A binder for this site had to meet two kinds of chemistry within a small area: exposed aromatic and aliphatic side chains, and charged groups, mostly basic, that are costly to remove from water without a partner. The target was the putative alpha-neurotoxin RjAa16 from the scorpion Rhopalurus junceus, and the binder was an antibody Fv. All structures and binding effects described here were model predictions, not experimental findings.

Target sequence: KEGYPVDWGNCKYECMSDAYCKDLCVDRKAKSGYCYKLNWFCYCEGLPDDSPIKTNGHCRPGGRRK

Starting Fv: VH: EVQLVQSGAEVKKPGSSVKVSCKASGYTFTDYIMNWVRQAPGQGLEWMGEIDPEDGETFYAQKFQGRVTITADKSTSTAYMELSSLRSEDTAVYYCARDLDEDGDLLFFAYWGQGTTVTVSS VL: DIQMTQSPSSLSASVGDRVTITCRISENVRMQLAWYQQKPGKAPKLLIYAAEILEDGVPSRFSGSGSGTDFTLTISSLQPEDFATYYCQHGYRYPLTFGQGTKLEIK

Folding the sequences together gives this model.
Amino acid sequence: KEGYPVDWGNCKYECMSDAYCKDLCVDRKAKSGYCYKLNWFCYCEGLPDDSPIKTNGHCRPGGRRK
Amino acid sequence: EVQLVQSGAEVKKPGSSVKVSCKASGYTFTDYIMNWVRQAPGQGLEWMGEIDPEDGETFYAQKFQGRVTITADKSTSTAYMELSSLRSEDTAVYYCARDLDEDGDLLFFAYWGQGTTVTVSS
Amino acid sequence: DIQMTQSPSSLSASVGDRVTITCRISENVRMQLAWYQQKPGKAPKLLIYAAEILEDGVPSRFSGSGSGTDFTLTISSLQPEDFATYYCQHGYRYPLTFGQGTKLEIK
Repeated sequence: KEGYPVDWGNCKYECMSDAYCKDLCVDRKAKSGYCYKLNWFCYCEGLPDDSPIKTNGHCRPGGRRK
Repeated sequence: EVQLVQSGAEVKKPGSSVKVSCKASGYTFTDYIMNWVRQAPGQGLEWMGEIDPEDGETFYAQKFQGRVTITADKSTSTAYMELSSLRSEDTAVYYCARDLDEDGDLLFFAYWGQGTTVTVSS
Repeated sequence: DIQMTQSPSSLSASVGDRVTITCRISENVRMQLAWYQQKPGKAPKLLIYAAEILEDGVPSRFSGSGSGTDFTLTISSLQPEDFATYYCQHGYRYPLTFGQGTKLEIK
């Protein structure tokens, strides 16, 4: 599956480069990933079906946001 | 069309409280975080805090912690900001402002209320 | 708190001028920066979010650039309706903060 990977607070990963997102996505067992330039969040392709991705719900303060 | 309509101007004495309302329409109220931002006369913008209307969770700027209470009423799609122990320095225009996206990941304000002038004078 | 300093604090310019406003930030906010326009008596209007993405309905003469700690708003050919105060705002972490504003006046 594909989508925005999320942390334990349901927050997407901010990015500035494709290399960062590619490493993140591969660490999550995806086939590939990139930094989506229309919002600057990492997007993964080919994730395992049970991998958490953004669906509904808000990013909770205290996740990746400091 | 998204609209945020705020309550009318208020004149208050020092030491009292003010409660400003912000009625939302044109979108699903519980899908977006609502923020409060104020602007003193001739000054810049100051973020006060936010609420997630779905569960009522709030976050306040430390400067206002203990004096500000932000609430939301899902049944009327209305957010409220109450500021207590008012001082002359609290004279400002108070805005409600909705987050840009429904994910809570982009902390930017796409829609603003018209503003509510609160004047604190003795 | 993240400190945000705009330069200049005010400027005068003529219709047709190219105008550049900068925002310096006390820490790396990545791409999480917005620019707002505010006219007297009105609420701010979002122009640009995520450093360089133009909000729907905003004229293409507005553009944003930069990353990390240094960001720029550019108006390529100033129009009469562009005389306003401009604010930057980070969306990186709480508390959210704004720059002090840049007042753009007609020369």

Numbering ran sequentially along each chain, with VH or VL marking the binder's residues. Each design was built on the reference, the best design up to that point, beginning with the starting Fv.

The first design changed D to W at VH position 52 and G to L at VH position 104. With these applied, predicted binding was greatly reduced. VH D52, in CDR-H2, had hydrogen-bonded to target H58 and formed a salt bridge with target R60, while VH G104, in CDR-H3, lay near target H58, C59 and R65. Lost charge or added bulk could have been responsible, but the variant could not be placed reliably.

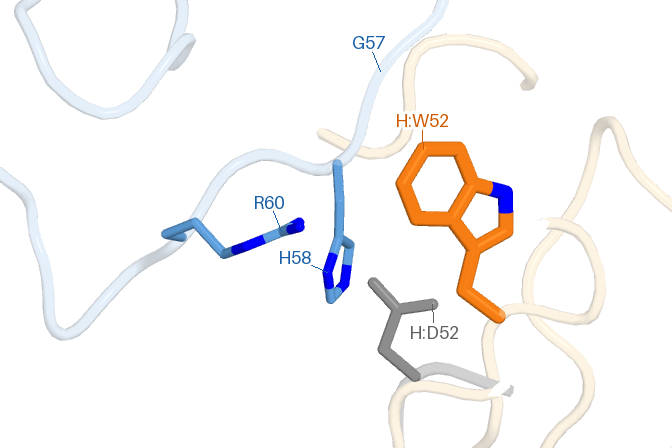
D to W at VH position 52 near target G57, H58 and R60, with the old side chain gray, the new one orange and target residues blue. Each close-up shows one of several predicted models, with close polar atoms joined by dashes; the text follows the consensus of the predictions, so the two can differ.

With I to L at VH position 33 and G to Y at VH position 104, the binder was predicted to underperform the reference. VH I33, in CDR-H1, had rested against target H58. The new binding geometry was uncertain, though both designs that enlarged VH G104 fared poorly, possibly for lack of room.

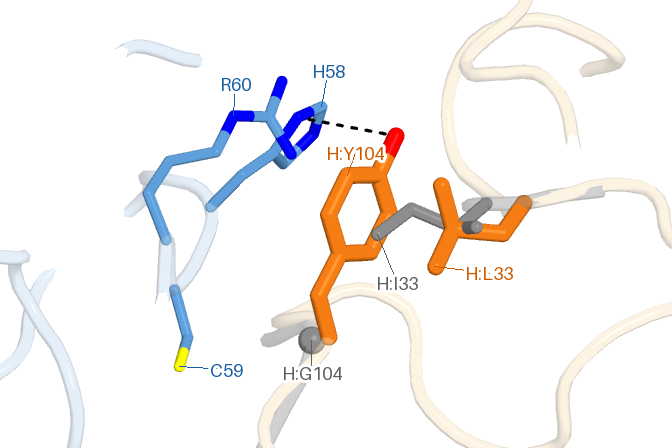
The changes at VH positions 33 and 104 near target H58, C59 and R60.

A variant with L to E at VH position 107, G to Y at VL position 91 and Y to D at VL position 92 was a far weaker predicted binder than the reference. VH L107 and the backbone of VL G91 had contacted target R65, and VL Y92 had lain against target E14. No dependable complex emerged, so repulsion between VL D92 and target E14 remained a conjecture.

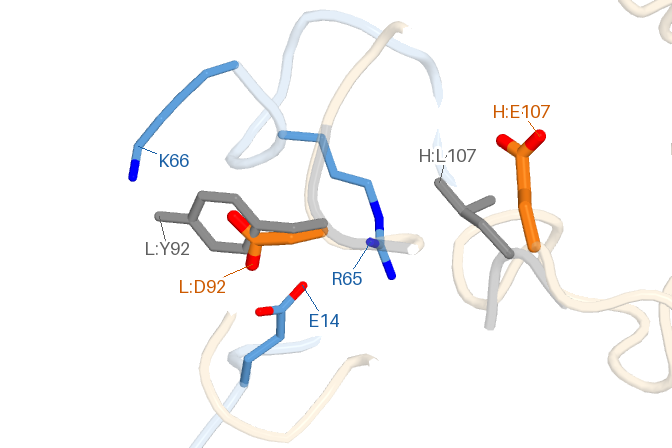
The changes at VH position 107 and VL position 92, overlaid on the reference pose, near target E14, R65 and K66.

Changing L to D at VH position 107 alone appeared to impair modelled binding. An acid might have seemed a natural partner for target R65, but leucine may have been better suited to the arginine's hydrocarbon stem. The variant's contacts were unresolved.

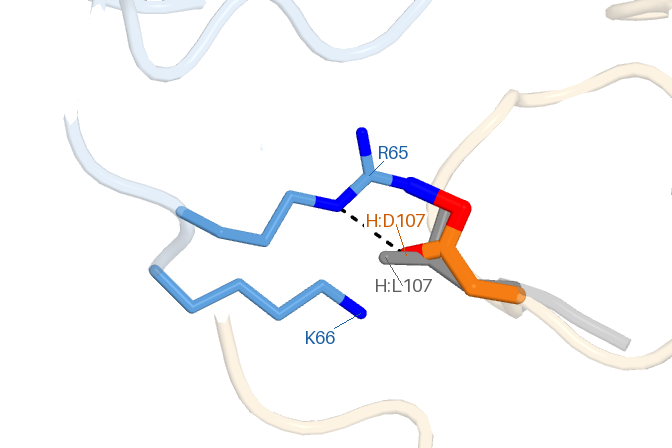
L to D at VH position 107 near target R65 and K66.

According to the prediction, the variant with L to F at VH position 106 bound worse than the reference. The leucine had nestled against target F41. Phenylalanine was also nonpolar, so shape or size was the likelier difficulty, although no trustworthy placement was available to show it.

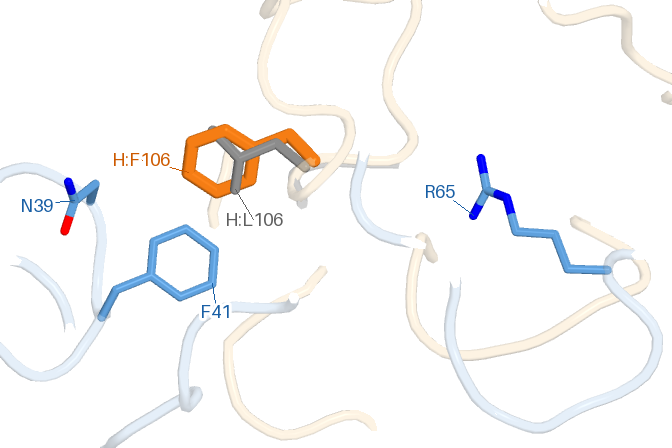
L to F at VH position 106 near target N39, F41 and R65.

The design with R to Y at VL position 30 and Y to L at VL position 92 performed better than the reference in the model. VL R30, in CDR-L1, had contacted only target M16, whereas tyrosine spread across target E14, C15 and M16. VL L92 kept the contact with target E14. The broader coverage may have outweighed losses elsewhere, including a hydrogen bond from VL A50 to target W40. Both changes were carried forward.

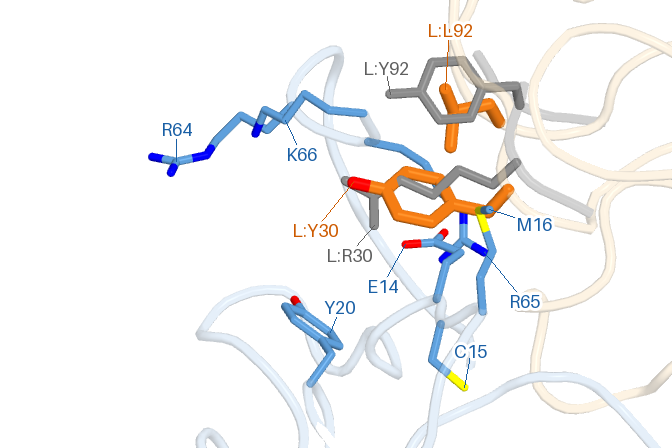
The changes at VL positions 30 and 92 near target E14, C15 and M16.

With D to S at VH position 52, D to F at VH position 105 and Y back to R at VL position 30, predicted binding fell sharply. The changes removed the acids paired with target R60 and K54, along with the ring over target C15. With no reliable structure, their effects could not be separated.

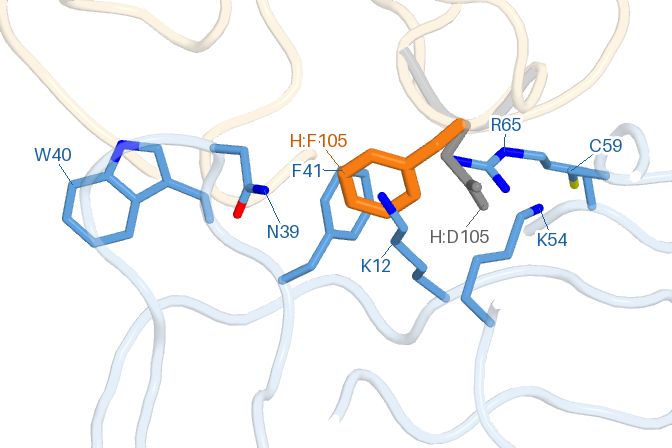
D to F at VH position 105, overlaid on the reference pose, near target K12, F41 and K54.

With E to P at VH position 102, the binder appeared to match the reference in predicted binding. Both residues hydrogen-bonded to target H58 through their backbone, which suggested that the glutamate side chain contributed little. The change was not retained.

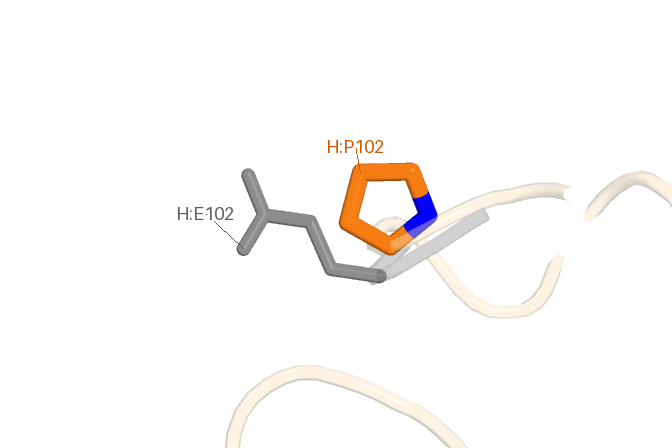
E to P at VH position 102, with no target residue close enough to be drawn.

The variant with E to I at VL position 52 was a stronger predicted binder than the reference. In the reference this CDR-L2 glutamate only grazed target W40, whereas isoleucine settled against it. A nonpolar side chain plausibly made a better neighbor for the indole ring, and this design became the reference.

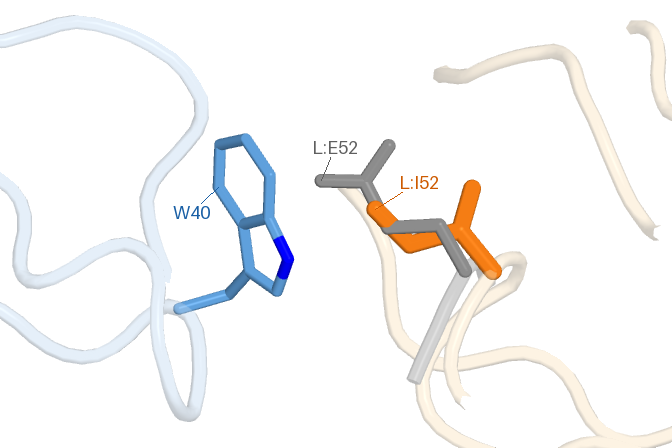
E to I at VL position 52 beside target W40.

Together, L to K at VH position 106, L to I at VH position 107 and Y to H at VL position 30 severely impaired predicted binding. The original residues had covered target F41, R65 and the stretch from E14 to M16, respectively. A lysine beside target F41 was a plausible liability, but the complex was too uncertain to assign a cause.

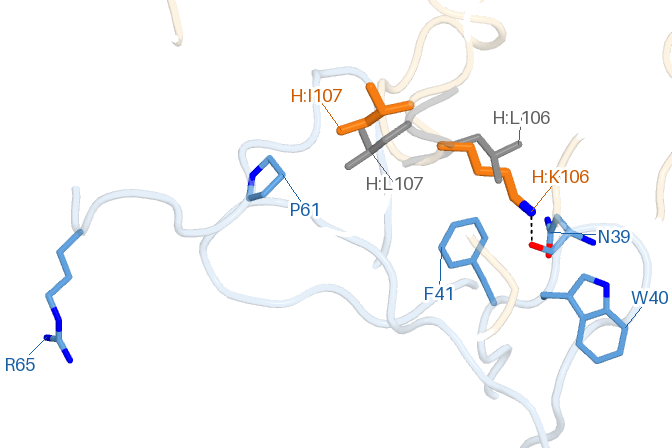
The changes at VH positions 106 and 107 near target W40, F41 and R65.

According to the prediction, a variant with E to I at VH position 57, Y to K at VL position 30 and G to A at VL position 91 bound far worse than the reference. The salt bridge from VH E57 to target R60 disappeared, and neither VH I57 nor VL A91 made a lasting contact. VL K30 missed target C15, and VL L92 lost target E14, so both polar and nonpolar contacts suffered.

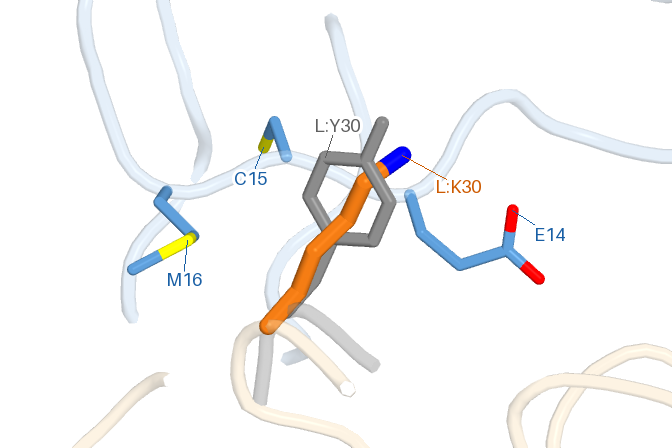
Y to K at VL position 30 near target E14, C15 and M16.

The variant with only D to H at VH position 52 was computed to perform worse than the reference. Histidine kept the hydrogen bond to target H58 and leaned against target R60, but gave up the salt bridge. In this setting, the added surface apparently did not repay that loss.

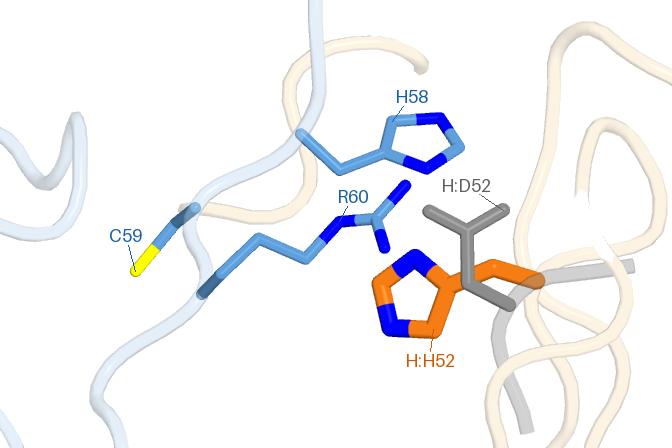
D to H at VH position 52 near target H58, C59 and R60.

When D to H at VH position 52 was combined with Y to N at VH position 32 and A to D at VH position 110, predicted binding was enhanced. VH H52 made the same contacts as it had alone, VH N32 merely brushed target H58, and VH D110 had no steady partner. Elsewhere, VH D105 gained a salt bridge to target K12. One or both companion changes may have acted indirectly, perhaps by adjusting CDR-H3. All three were carried forward.

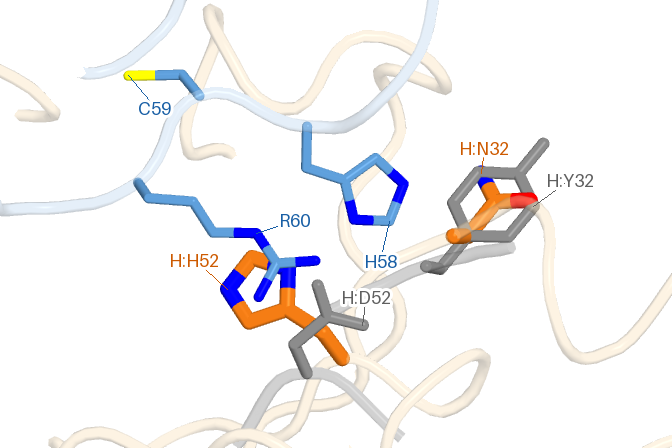
The changes at VH positions 32 and 52 near target H58, C59 and R60.

With I to D at VH position 33, H back to D at VH position 52 and L to N at VL position 92, the binder was predicted to fall far below the reference. VH D52 regained its salt bridge, while VH D33 and VL N92 traded packing for hydrogen bonds to target H58 and E14, respectively. However, the backbones of VH D31 and VH E102 lost their bonds to target H58, as did VH G104 to target R65. The new polar contacts seemingly could not replace the earlier fit.

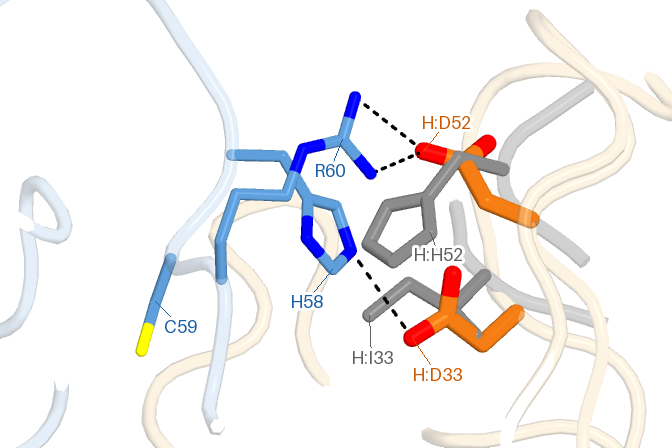
The changes at VH positions 33 and 52 near target H58, C59 and R60.

A variant with E to M at VH position 102, D to R at VH position 105 and G to F at VL position 91 was a much weaker predicted binder. VH D105 had bridged target K12 and K54, so arginine there was likely to be repelled. A ring replacing VL G91 might also have caused crowding. Neither idea could be checked, because the binding geometry was unsettled.

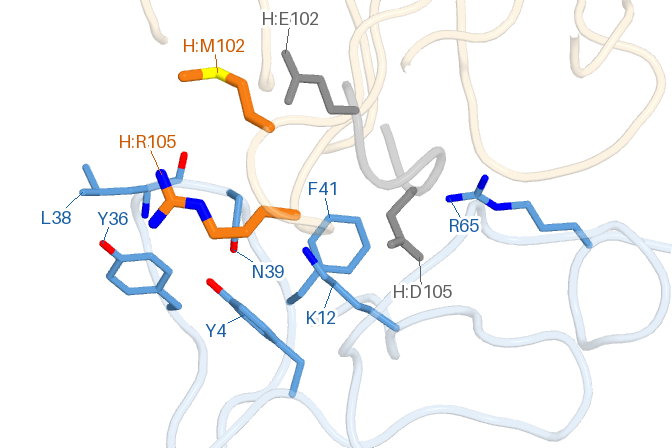
The changes at VH positions 102 and 105, overlaid on the reference pose, near target K12, F41 and R65.

Combining E to P at VH position 102, I to T at VL position 53 and Y to H at VL position 94 appeared to improve modelled binding. VH P102 preserved the backbone bond to target H58, VL T53 stayed at the fringe of target L38, and VL H94 largely withdrew from target P61. VH H52 gained a hydrogen bond to target R60, but other contacts with target P61 and R65 faded. The contacts did not clearly explain the gain. All three changes were retained.

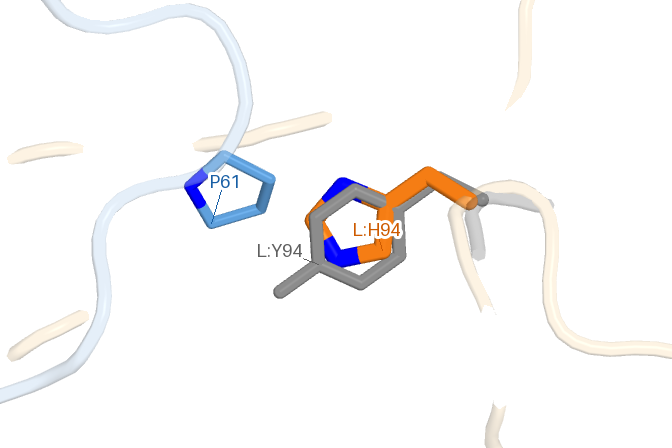
Y to H at VL position 94 beside target P61.

According to the prediction, a variant with D to W at VH position 31, D to M at VH position 103 and I to L at VL position 52 bound worse than the reference. The backbone bonds to target H58, K54 and C59 survived, and VL L52 only skimmed target W40, as isoleucine by then did. The clearest loss, and a plausible cause, was the salt bridge from VH D103 to target K12.

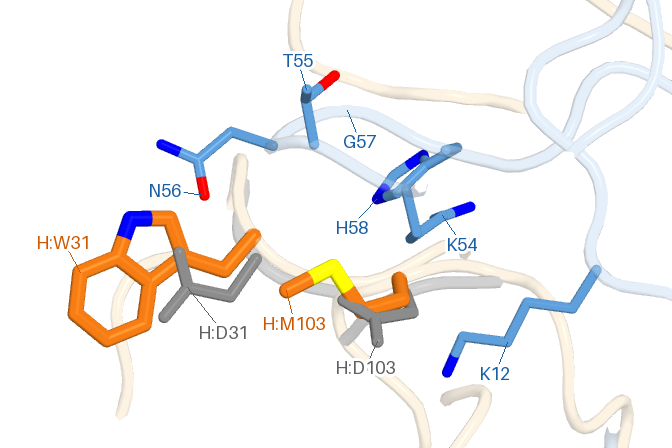
The changes at VH positions 31 and 103 near target K12, K54 and H58.

The best design overall therefore carried N32, H52, P102 and D110 in VH, with Y30, I52, T53, L92 and H94 in VL. Its interface was modelled with confidence, and its predicted binding was far better than that of the starting Fv.

Final Fv: VH: EVQLVQSGAEVKKPGSSVKVSCKASGYTFTDNIMNWVRQAPGQGLEWMGEIHPEDGETFYAQKFQGRVTITADKSTSTAYMELSSLRSEDTAVYYCARDLDPDGDLLFFDYWGQGTTVTVSS VL: DIQMTQSPSSLSASVGDRVTITCRISENVYMQLAWYQQKPGKAPKLLIYAAITLEDGVPSRFSGSGSGTDFTLTISSLQPEDFATYYCQHGLRHPLTFGQGTKLEIK

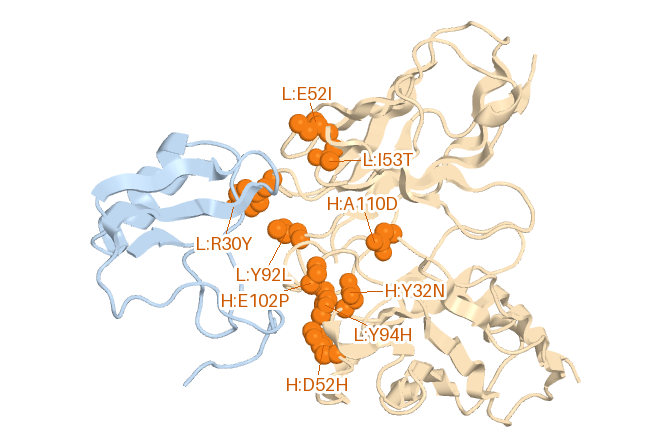
The final complex, with the target pale blue, the binder pale orange and side chains that differ from the start as orange spheres.

The predictions favored acids at VH positions 103 and 105 for target K12 and K54, and at VH positions 55 and 57 for target R60. Target H58 was held by VH I33, VH H52 and backbone hydrogen bonds, although that histidine was favored only alongside other changes. The remaining surface suited uncharged side chains: leucine at VH position 106 for target F41, tyrosine at VL position 30 and leucine at VL position 92 around target E14 to M16, and VL M31 with isoleucine at VL position 52 near target W40.

The predictions argued against phenylalanine at VH position 106 and aspartate at VH position 107. Less directly, since these changes came in combinations, they also discouraged removing the paired acids, replacing VL Y30, or enlarging VH G104 and VL G91.